# Substitutions in a nanobody designed against a DUF3140 protein

The target is a DUF3140 domain-containing protein from a Nocardioides species.

Target sequence: MAESHISDELWQEFHEVVNMTSRELSDWLRTDATQEDGQLVEPDSVLPEHEIGTQVVAILAKRRTDLTPDDVDTMQQVVDQVRTIRGDEPEPEAYDDDLRRTLMLFGHDPLKPAGA

Starting nanobody (VHH), numbered sequentially: QVQLQESGGGSVQAGGSLRLSCVASGSFVFLYTMDWYRQAPGKQRELVAGISHFGRTNYGDFVKGRFTISRDNAKNTVYLQMDSLKPEDTAVYYCAASQPLAGSRSPQYWGHGTQVTVSS

A model of the two together, with the target as the first chain:
């Protein structure tokens, strides 16, 4: 019944887009949260901009059969946002530090090379 | 779709202060770069201040430390504190937003503007 919540297409797209493991993303979100980019935050705090990445970490820890309708909505949003932000720009030079950090909030590191 | 609503405009004497607010609504607006622009009658629209979602700020040269941009991502709101106001600051002030896009630099969304009038 959980497979009726998510199409095979979305499942595949999400895992293509999210190229960070749950541990990598969780660790990165904690590191990013302790940086003082205009705000002081406690470690383990969830900044508003980190909410989607925290949800992705939780989704990556679930079996496909355990996904909720809210999880599926989150997965669709992640795919849509990463595709929108990247557009058709394959080259690493198109991704400065701010844009890379933005994509990493969704679990996508645009500088991970194919086959690396 | 993103919508921007400015507030806080009005009339003030030279040397006075105003604080403008812009509330953003829409999906993922907390990731957007937020800017204030202004336009006086017969002049081109010009950048006043901008702030990235990471808090990096920039200012138009004419600001000279008189204005401060800030944001509260929990409220999806950007602020412009305007101090030491001069009559030449009289203009319509617009909030603008730029979606993070590879290769794009221009704002995609604009508010309706709020009038600021500074009397001598």

All structures and changes in binding are computational predictions, and none is confirmed by measurement.

## 1. p.Pro100Asn

Against the target, the p.Pro100Asn mutant is predicted to perform far worse than the incumbent, the best design so far, which here is the starting nanobody. Binder Pro100, in CDR3, rests against target Ile85 and Thr102, whereas the mutant cannot be placed reliably. Asparagine probably suits this largely nonpolar spot poorly, and it lacks the ring with which proline restrains the backbone.

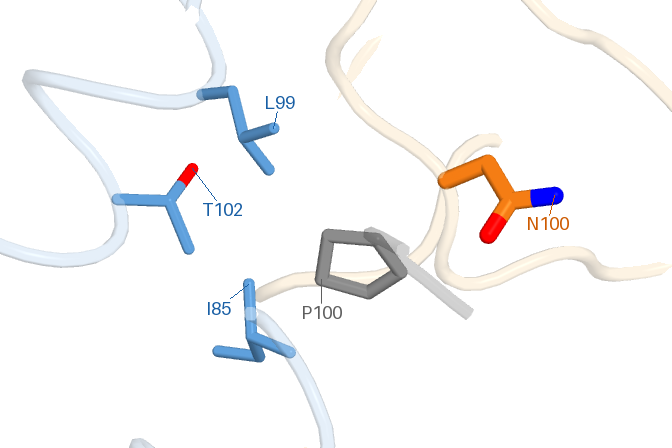
p.Pro100Asn overlaid on the earlier pose near target Ile85, Leu99 and Thr102, with the old side chain gray, the new one orange and target residues blue. Here and below, any dashes link polar atoms that lie close in one sampled model; the text counts only contacts that most of the models share.

## 2. p.Pro100Ala

According to the structural model, p.Pro100Ala greatly decreases binding, and no dependable binding geometry emerges. Since alanine is nonpolar, polarity alone cannot account for both results at this position. The proline ring may matter for its fit against target Ile85 and Thr102, for shaping CDR3, or both.

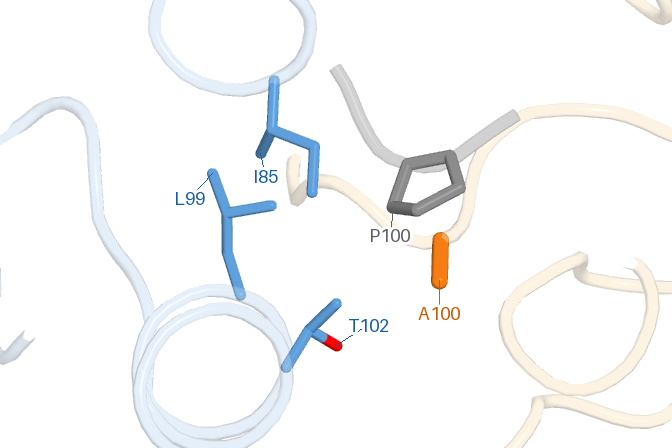
p.Pro100Ala overlaid on the earlier pose, with target Ile85, Leu99 and Thr102.

## 3. p.Phe30Asp

Introduced into the incumbent, p.Phe30Asp is predicted to loosen binding severely. Binder Phe30, in CDR1, lies against target Glu49, but the mutant's position on the target is uncertain. Aspartate removes a broad aromatic surface and would bring one carboxylate close to another, so lost packing and charge repulsion are both plausible causes.

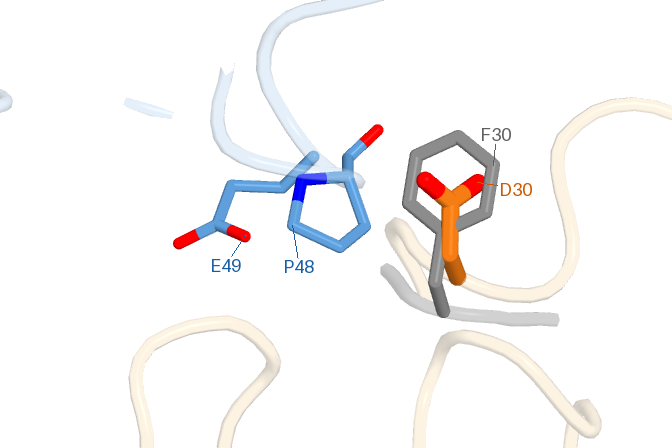
p.Phe30Asp beside target Pro48 and Glu49.

## 4. p.Leu101Phe

The predicted effect of p.Leu101Phe on binding is unfavorable. Binder Leu101, in CDR3, contacts target Thr84, and the phenylalanine mutant has no reliable placement from which to read new contacts. A rigid aromatic ring may be harder to accommodate here than an aliphatic chain.

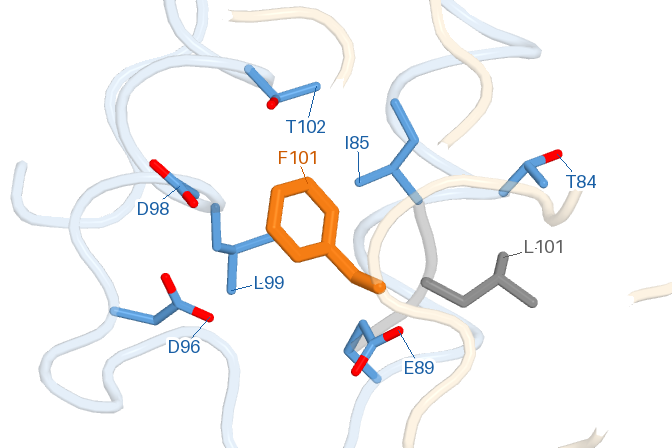
p.Leu101Phe among target residues including Thr84, Ile85, Leu99 and Thr102.

## 5. p.Phe28Gly and p.Arg56Lys

The mutant combining p.Phe28Gly and p.Arg56Lys is expected to perform far worse than the incumbent, and its complex is poorly defined. Binder Phe28, in CDR1, sits against target Ile52, Gln77, Gln81 and Phe106, while binder Arg56, in CDR2, forms a salt bridge with target Asp98. Glycine removes the ring entirely, whereas lysine keeps the positive charge. The first change looks more disruptive, but the pairing leaves their contributions unresolved.

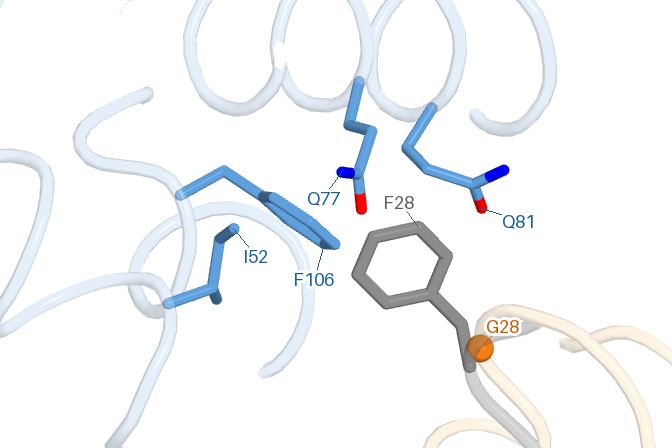
p.Phe28Gly overlaid on the earlier pose, with target Ile52, Gln77, Gln81 and Phe106.

## 6. p.Gly55Glu and p.Ala102Gly

In the model, p.Gly55Glu together with p.Ala102Gly sharply decreases binding and leaves the docking uncertain. Binder Gly55, in CDR2, has no persistent target contact. Binder Ala102, in CDR3, makes a backbone-to-backbone hydrogen bond with target Ile85 and nestles against Arg86, Glu89 and Tyr95. Glutamate could strain CDR2 or repel the acidic target, while glycine would remove a methyl group and make CDR3 more flexible. Either could be responsible.

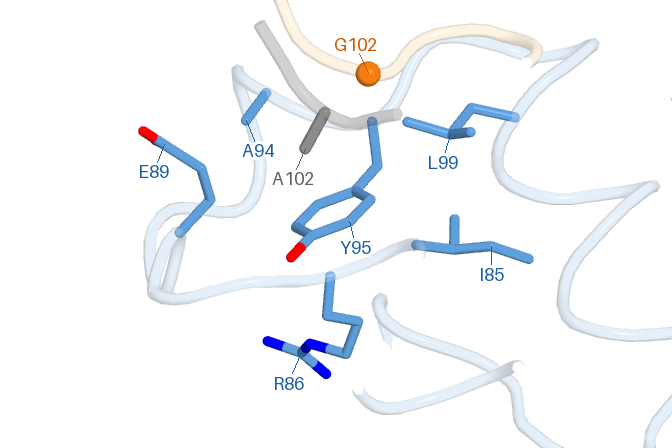
p.Ala102Gly overlaid on the earlier pose, near target Ile85, Arg86, Glu89 and Tyr95.

## 7. p.Ser52Pro and p.Leu101Lys

Engineered into the incumbent, p.Ser52Pro and p.Leu101Lys are predicted to tighten binding, and both are carried forward. Binder position 52, in CDR2, makes no steady target contact as serine or proline. Binder Lys101 only grazes target Thr84, Ile85 and Leu99, in place of leucine's firmer contact with Thr84.

The neighboring CDR2 contacts rearrange. Binder His53 gives up its hydrogen bond and packing with target Thr102 and meets Glu49 instead. Binder Phe54, already against target Asp98 and Arg101, adds Thr102 and Leu105, and the salt bridge from binder Arg56 to Asp98 disappears. Proline may reshape the loop, and lysine may complement the target's negative charge, but neither can be credited separately.

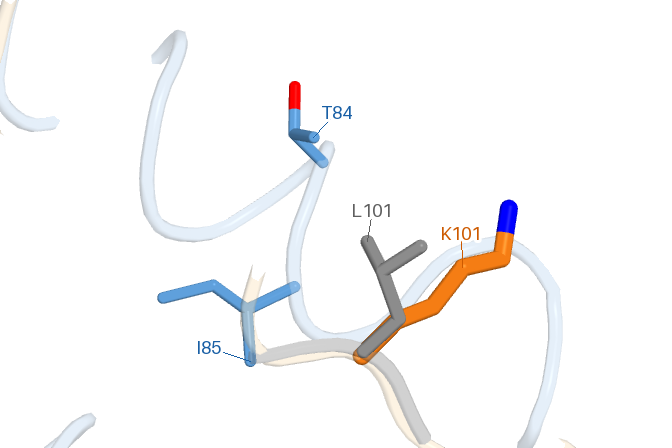
p.Leu101Lys beside target Thr84 and Ile85.

## 8. p.Phe28Gln

The computed effect of p.Phe28Gln on binding is unfavorable. The new binder glutamine hydrogen-bonds to target Gln77 and Gln81 and still lies against Gln81, but the contacts with Ile52 and Phe106 are gone. Binder Leu31 also loses touch with target Thr102. The added hydrogen bonds apparently do not repay the loss of hydrophobic packing.

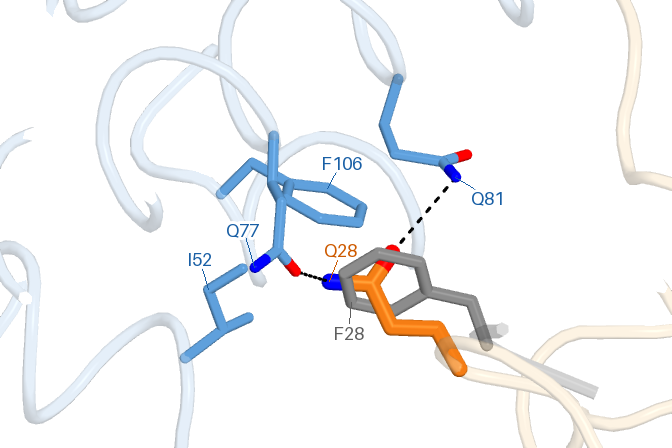
p.Phe28Gln with target Ile52, Gln77, Gln81 and Phe106.

## 9. p.Phe28Asp

Against the target, the p.Phe28Asp mutant is predicted to perform far worse than the incumbent. Unlike the glutamine mutant, it finds no convincing orientation. Aspartate is short and charged, so it probably cannot cover target Ile52 and Phe106 and would be costly to strip of water beside them.

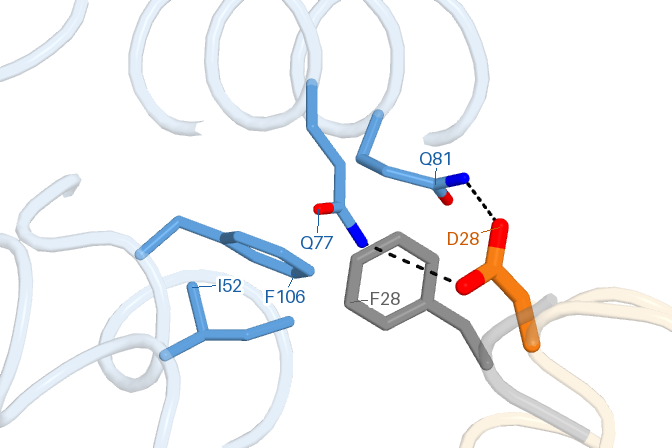
p.Phe28Asp at the site formed by target Ile52, Gln77, Gln81 and Phe106.

## 10. p.His53Phe

According to the structural model, p.His53Phe leaves binding essentially unaffected, so the incumbent keeps histidine. Binder Phe53 retains the contact with target Glu49 and also reaches Leu105. The position seems to accept either flat ring, and the extra nonpolar contact brings no evident benefit.

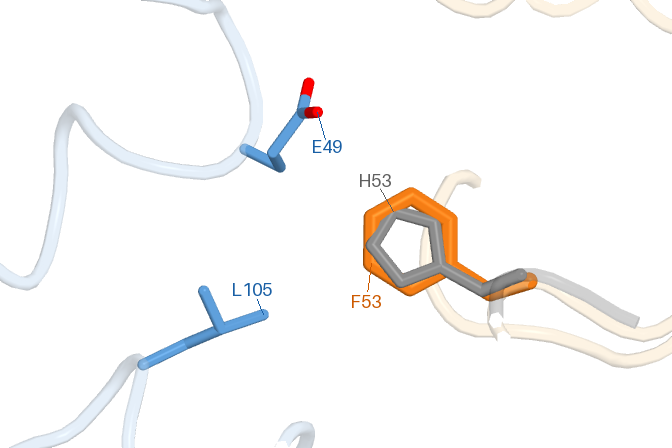
p.His53Phe with target Glu49 and Leu105.

## 11. p.Phe54His and p.Ala102Trp

Introduced together, p.Phe54His and p.Ala102Trp are predicted to loosen binding. Binder His54 gains a hydrogen bond to target Asp32 and stays against Asp98 and Arg101, but loses Thr102 and Leu105. Binder Trp102 keeps the backbone hydrogen bond to target Ile85 and the contacts with Arg86 and Glu89. It leaves Tyr95 and extends to Pro92, Asp96, Leu99, Leu103 and Pro110. The smaller ring at 54 or the bulk at 102 could be the cost; in either case, wider contact does not yield a better design.

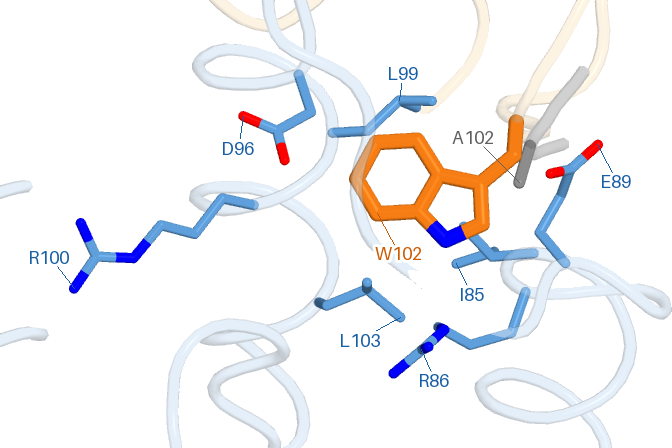
p.Ala102Trp among target residues including Ile85, Arg86, Glu89, Asp96, Leu99 and Leu103.

## 12. p.Phe54Tyr

The predicted effect of p.Phe54Tyr on binding is favorable, and this mutant becomes the incumbent. Binder Tyr54 preserves the phenylalanine's contacts with target Asp98, Arg101, Thr102 and Leu105, and it now touches and hydrogen-bonds to Asp32. The likely advantage is that a hydroxyl can engage the carboxylate without sacrificing the six-membered ring.

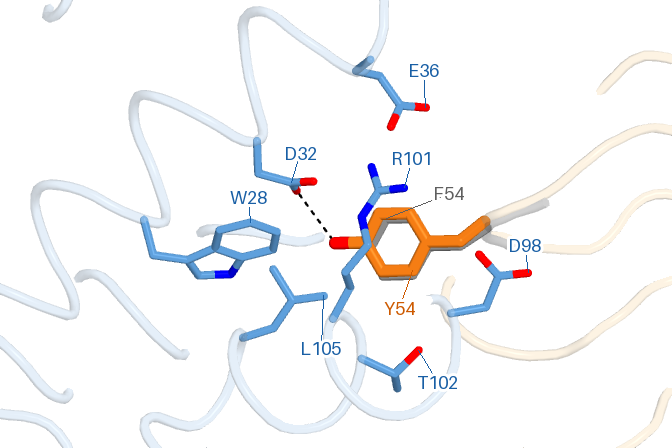
p.Phe54Tyr among target residues including Asp32, Asp98, Arg101, Thr102 and Leu105.

## 13. p.Phe28Tyr and p.Pro100Val

The mutant carrying p.Phe28Tyr and p.Pro100Val is expected to perform far worse than the incumbent. Binder Tyr28 keeps all the phenylalanine's partners and adds a hydrogen bond to target Gln77. Binder Val100 merely brushes target Ile85, Leu99 and Thr102, and binder Ala102 loses its contact with target Arg86. The weakened CDR3 contacts and the earlier results at position 100 point toward valine as the cause, although a cost from tyrosine cannot be excluded.

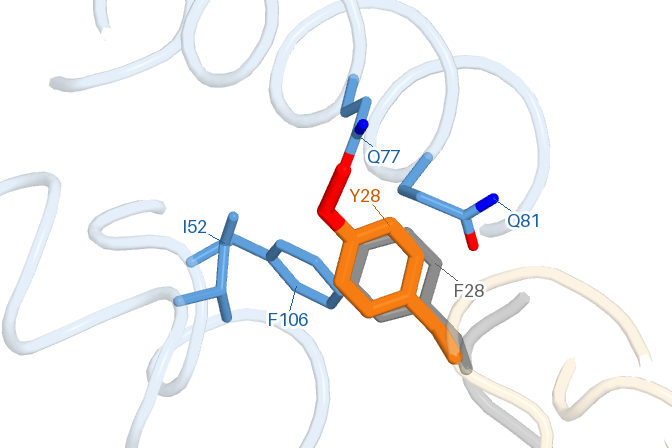
p.Phe28Tyr with target Ile52, Gln77, Gln81 and Phe106.

## 14. p.Tyr54Ile and p.Lys101Asp

In the model, p.Tyr54Ile combined with p.Lys101Asp greatly decreases binding, and no trustworthy complex results. Isoleucine has neither the ring that lies against target Asp98 and Arg101 nor the hydroxyl that reaches Asp32. Aspartate at binder position 101 reverses the charge of a residue that only skims the acidic target. Both are plausible liabilities, and this mutant does not separate them.

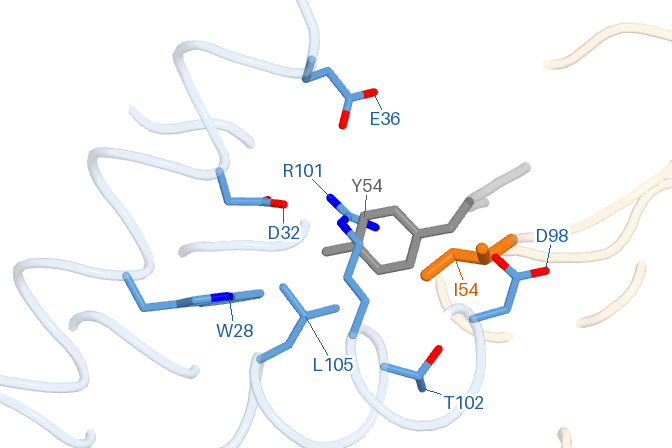
p.Tyr54Ile among target residues including Asp32, Asp98, Arg101, Thr102 and Leu105.

## 15. p.Tyr54His

Engineered into the incumbent, p.Tyr54His is predicted to loosen binding. Binder His54 touches and hydrogen-bonds to target Arg101, but tyrosine's interactions with Asp32, Asp98, Thr102 and Leu105 are lost. Binder Phe30 also loses a contact with target Pro48. As in mutant 11, the smaller, more polar ring appears to cover this site less well, whichever hydrogen bond it makes.

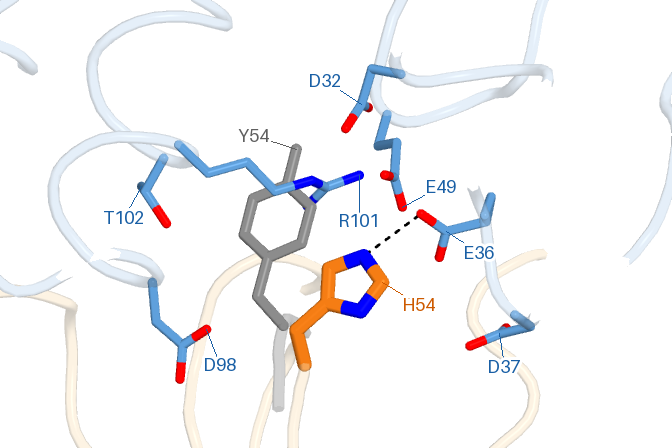
p.Tyr54His among target residues including Asp32, Asp98, Arg101 and Thr102.

## 16. p.His53Arg

The computed effect of p.His53Arg on binding is unfavorable. Binder Arg53 remains against target Glu49 and forms salt bridges with Asp32, Glu36 and Glu49, so the contacts do not explain the result. The cost of desolvating these charges and ordering a long side chain may outweigh the attraction.

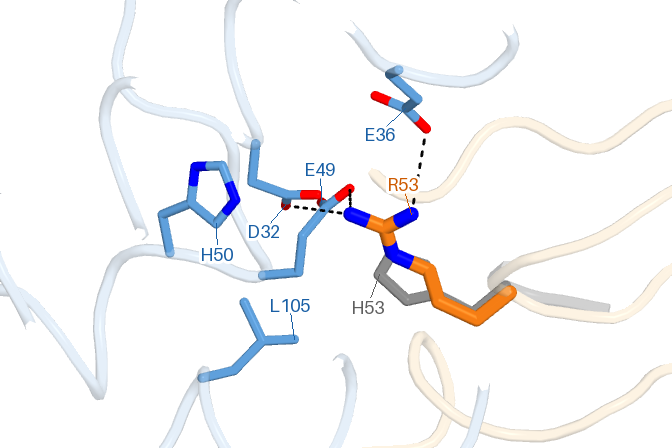
p.His53Arg with target residues including Asp32, Glu36 and Glu49.

## 17. p.Gln108Arg

Against the target, the p.Gln108Arg mutant is predicted to perform better than the incumbent, and it is retained. Binder position 108, in CDR3, has no persistent target contact before or after the substitution, and binder Tyr54 loses its contacts with target Thr102 and Leu105. Direct contacts therefore do not account for the gain. Long-range attraction to the acidic target or a change in CDR3 conformation is possible.

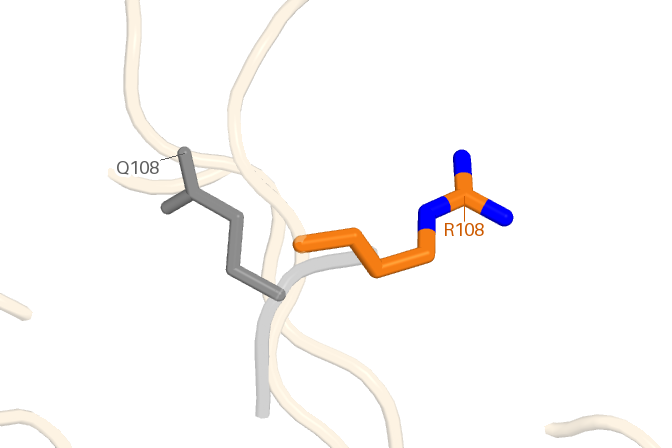
p.Gln108Arg, with no target residue close enough to be drawn.

## Final design

Mutant 17 is the best design overall, carrying p.Ser52Pro, p.Phe54Tyr, p.Leu101Lys and p.Gln108Arg. It is predicted to bind far better than the starting nanobody, with moderate confidence in the modelled interface.

Final sequence: QVQLQESGGGSVQAGGSLRLSCVASGSFVFLYTMDWYRQAPGKQRELVAGIPHYGRTNYGDFVKGRFTISRDNAKNTVYLQMDSLKPEDTAVYYCAASQPKAGSRSPRYWGHGTQVTVSS

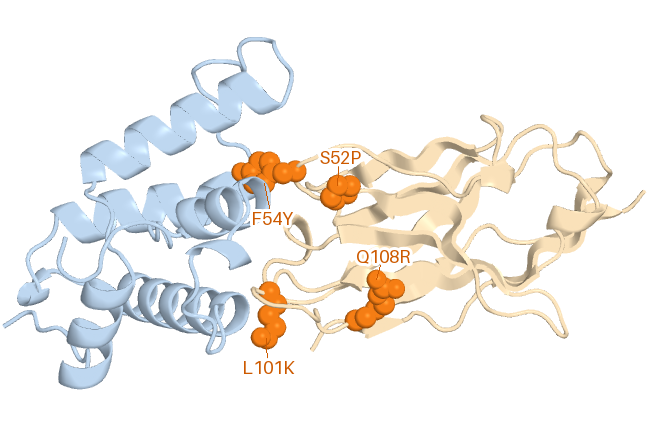
The final complex, with the target pale blue, the binder pale orange and the side chains that differ from the start as orange spheres.

## What the predictions favor against this target

In CDR1, the predictions favor hydrophobic side chains: binder Phe28 against target Ile52, Gln77, Gln81 and Phe106, and binder Phe30 against target Glu49. Binder Leu31, never varied, adds contacts with target Thr102 and Phe106.

In CDR2, they favor tyrosine at 54, with its ring against target Asp98 and Arg101 and a hydrogen bond to Asp32. Histidine or phenylalanine serves at 53, beside target Glu49.

In CDR3, they favor proline at 100, against target Ile85 and Thr102. Binder Ala102 supplies a backbone hydrogen bond to target Ile85 and fits against Arg86, Glu89 and Tyr95, although its alternatives appear only in double mutants. Away from the close contacts, binder Arg108 and the pair Pro52 and Lys101 are favored for reasons that remain uncertain.

The predictions argue against replacing Pro100, putting glutamine or aspartate at 28, aspartate at 30, arginine at 53, histidine at 54 or phenylalanine at 101. Every mutant that adds an acidic residue fares far worse, though some carry a second substitution. Extra hydrogen bonds and salt bridges are not enough by themselves: the polar addition that is clearly favored, Tyr54, keeps the existing aromatic ring in place.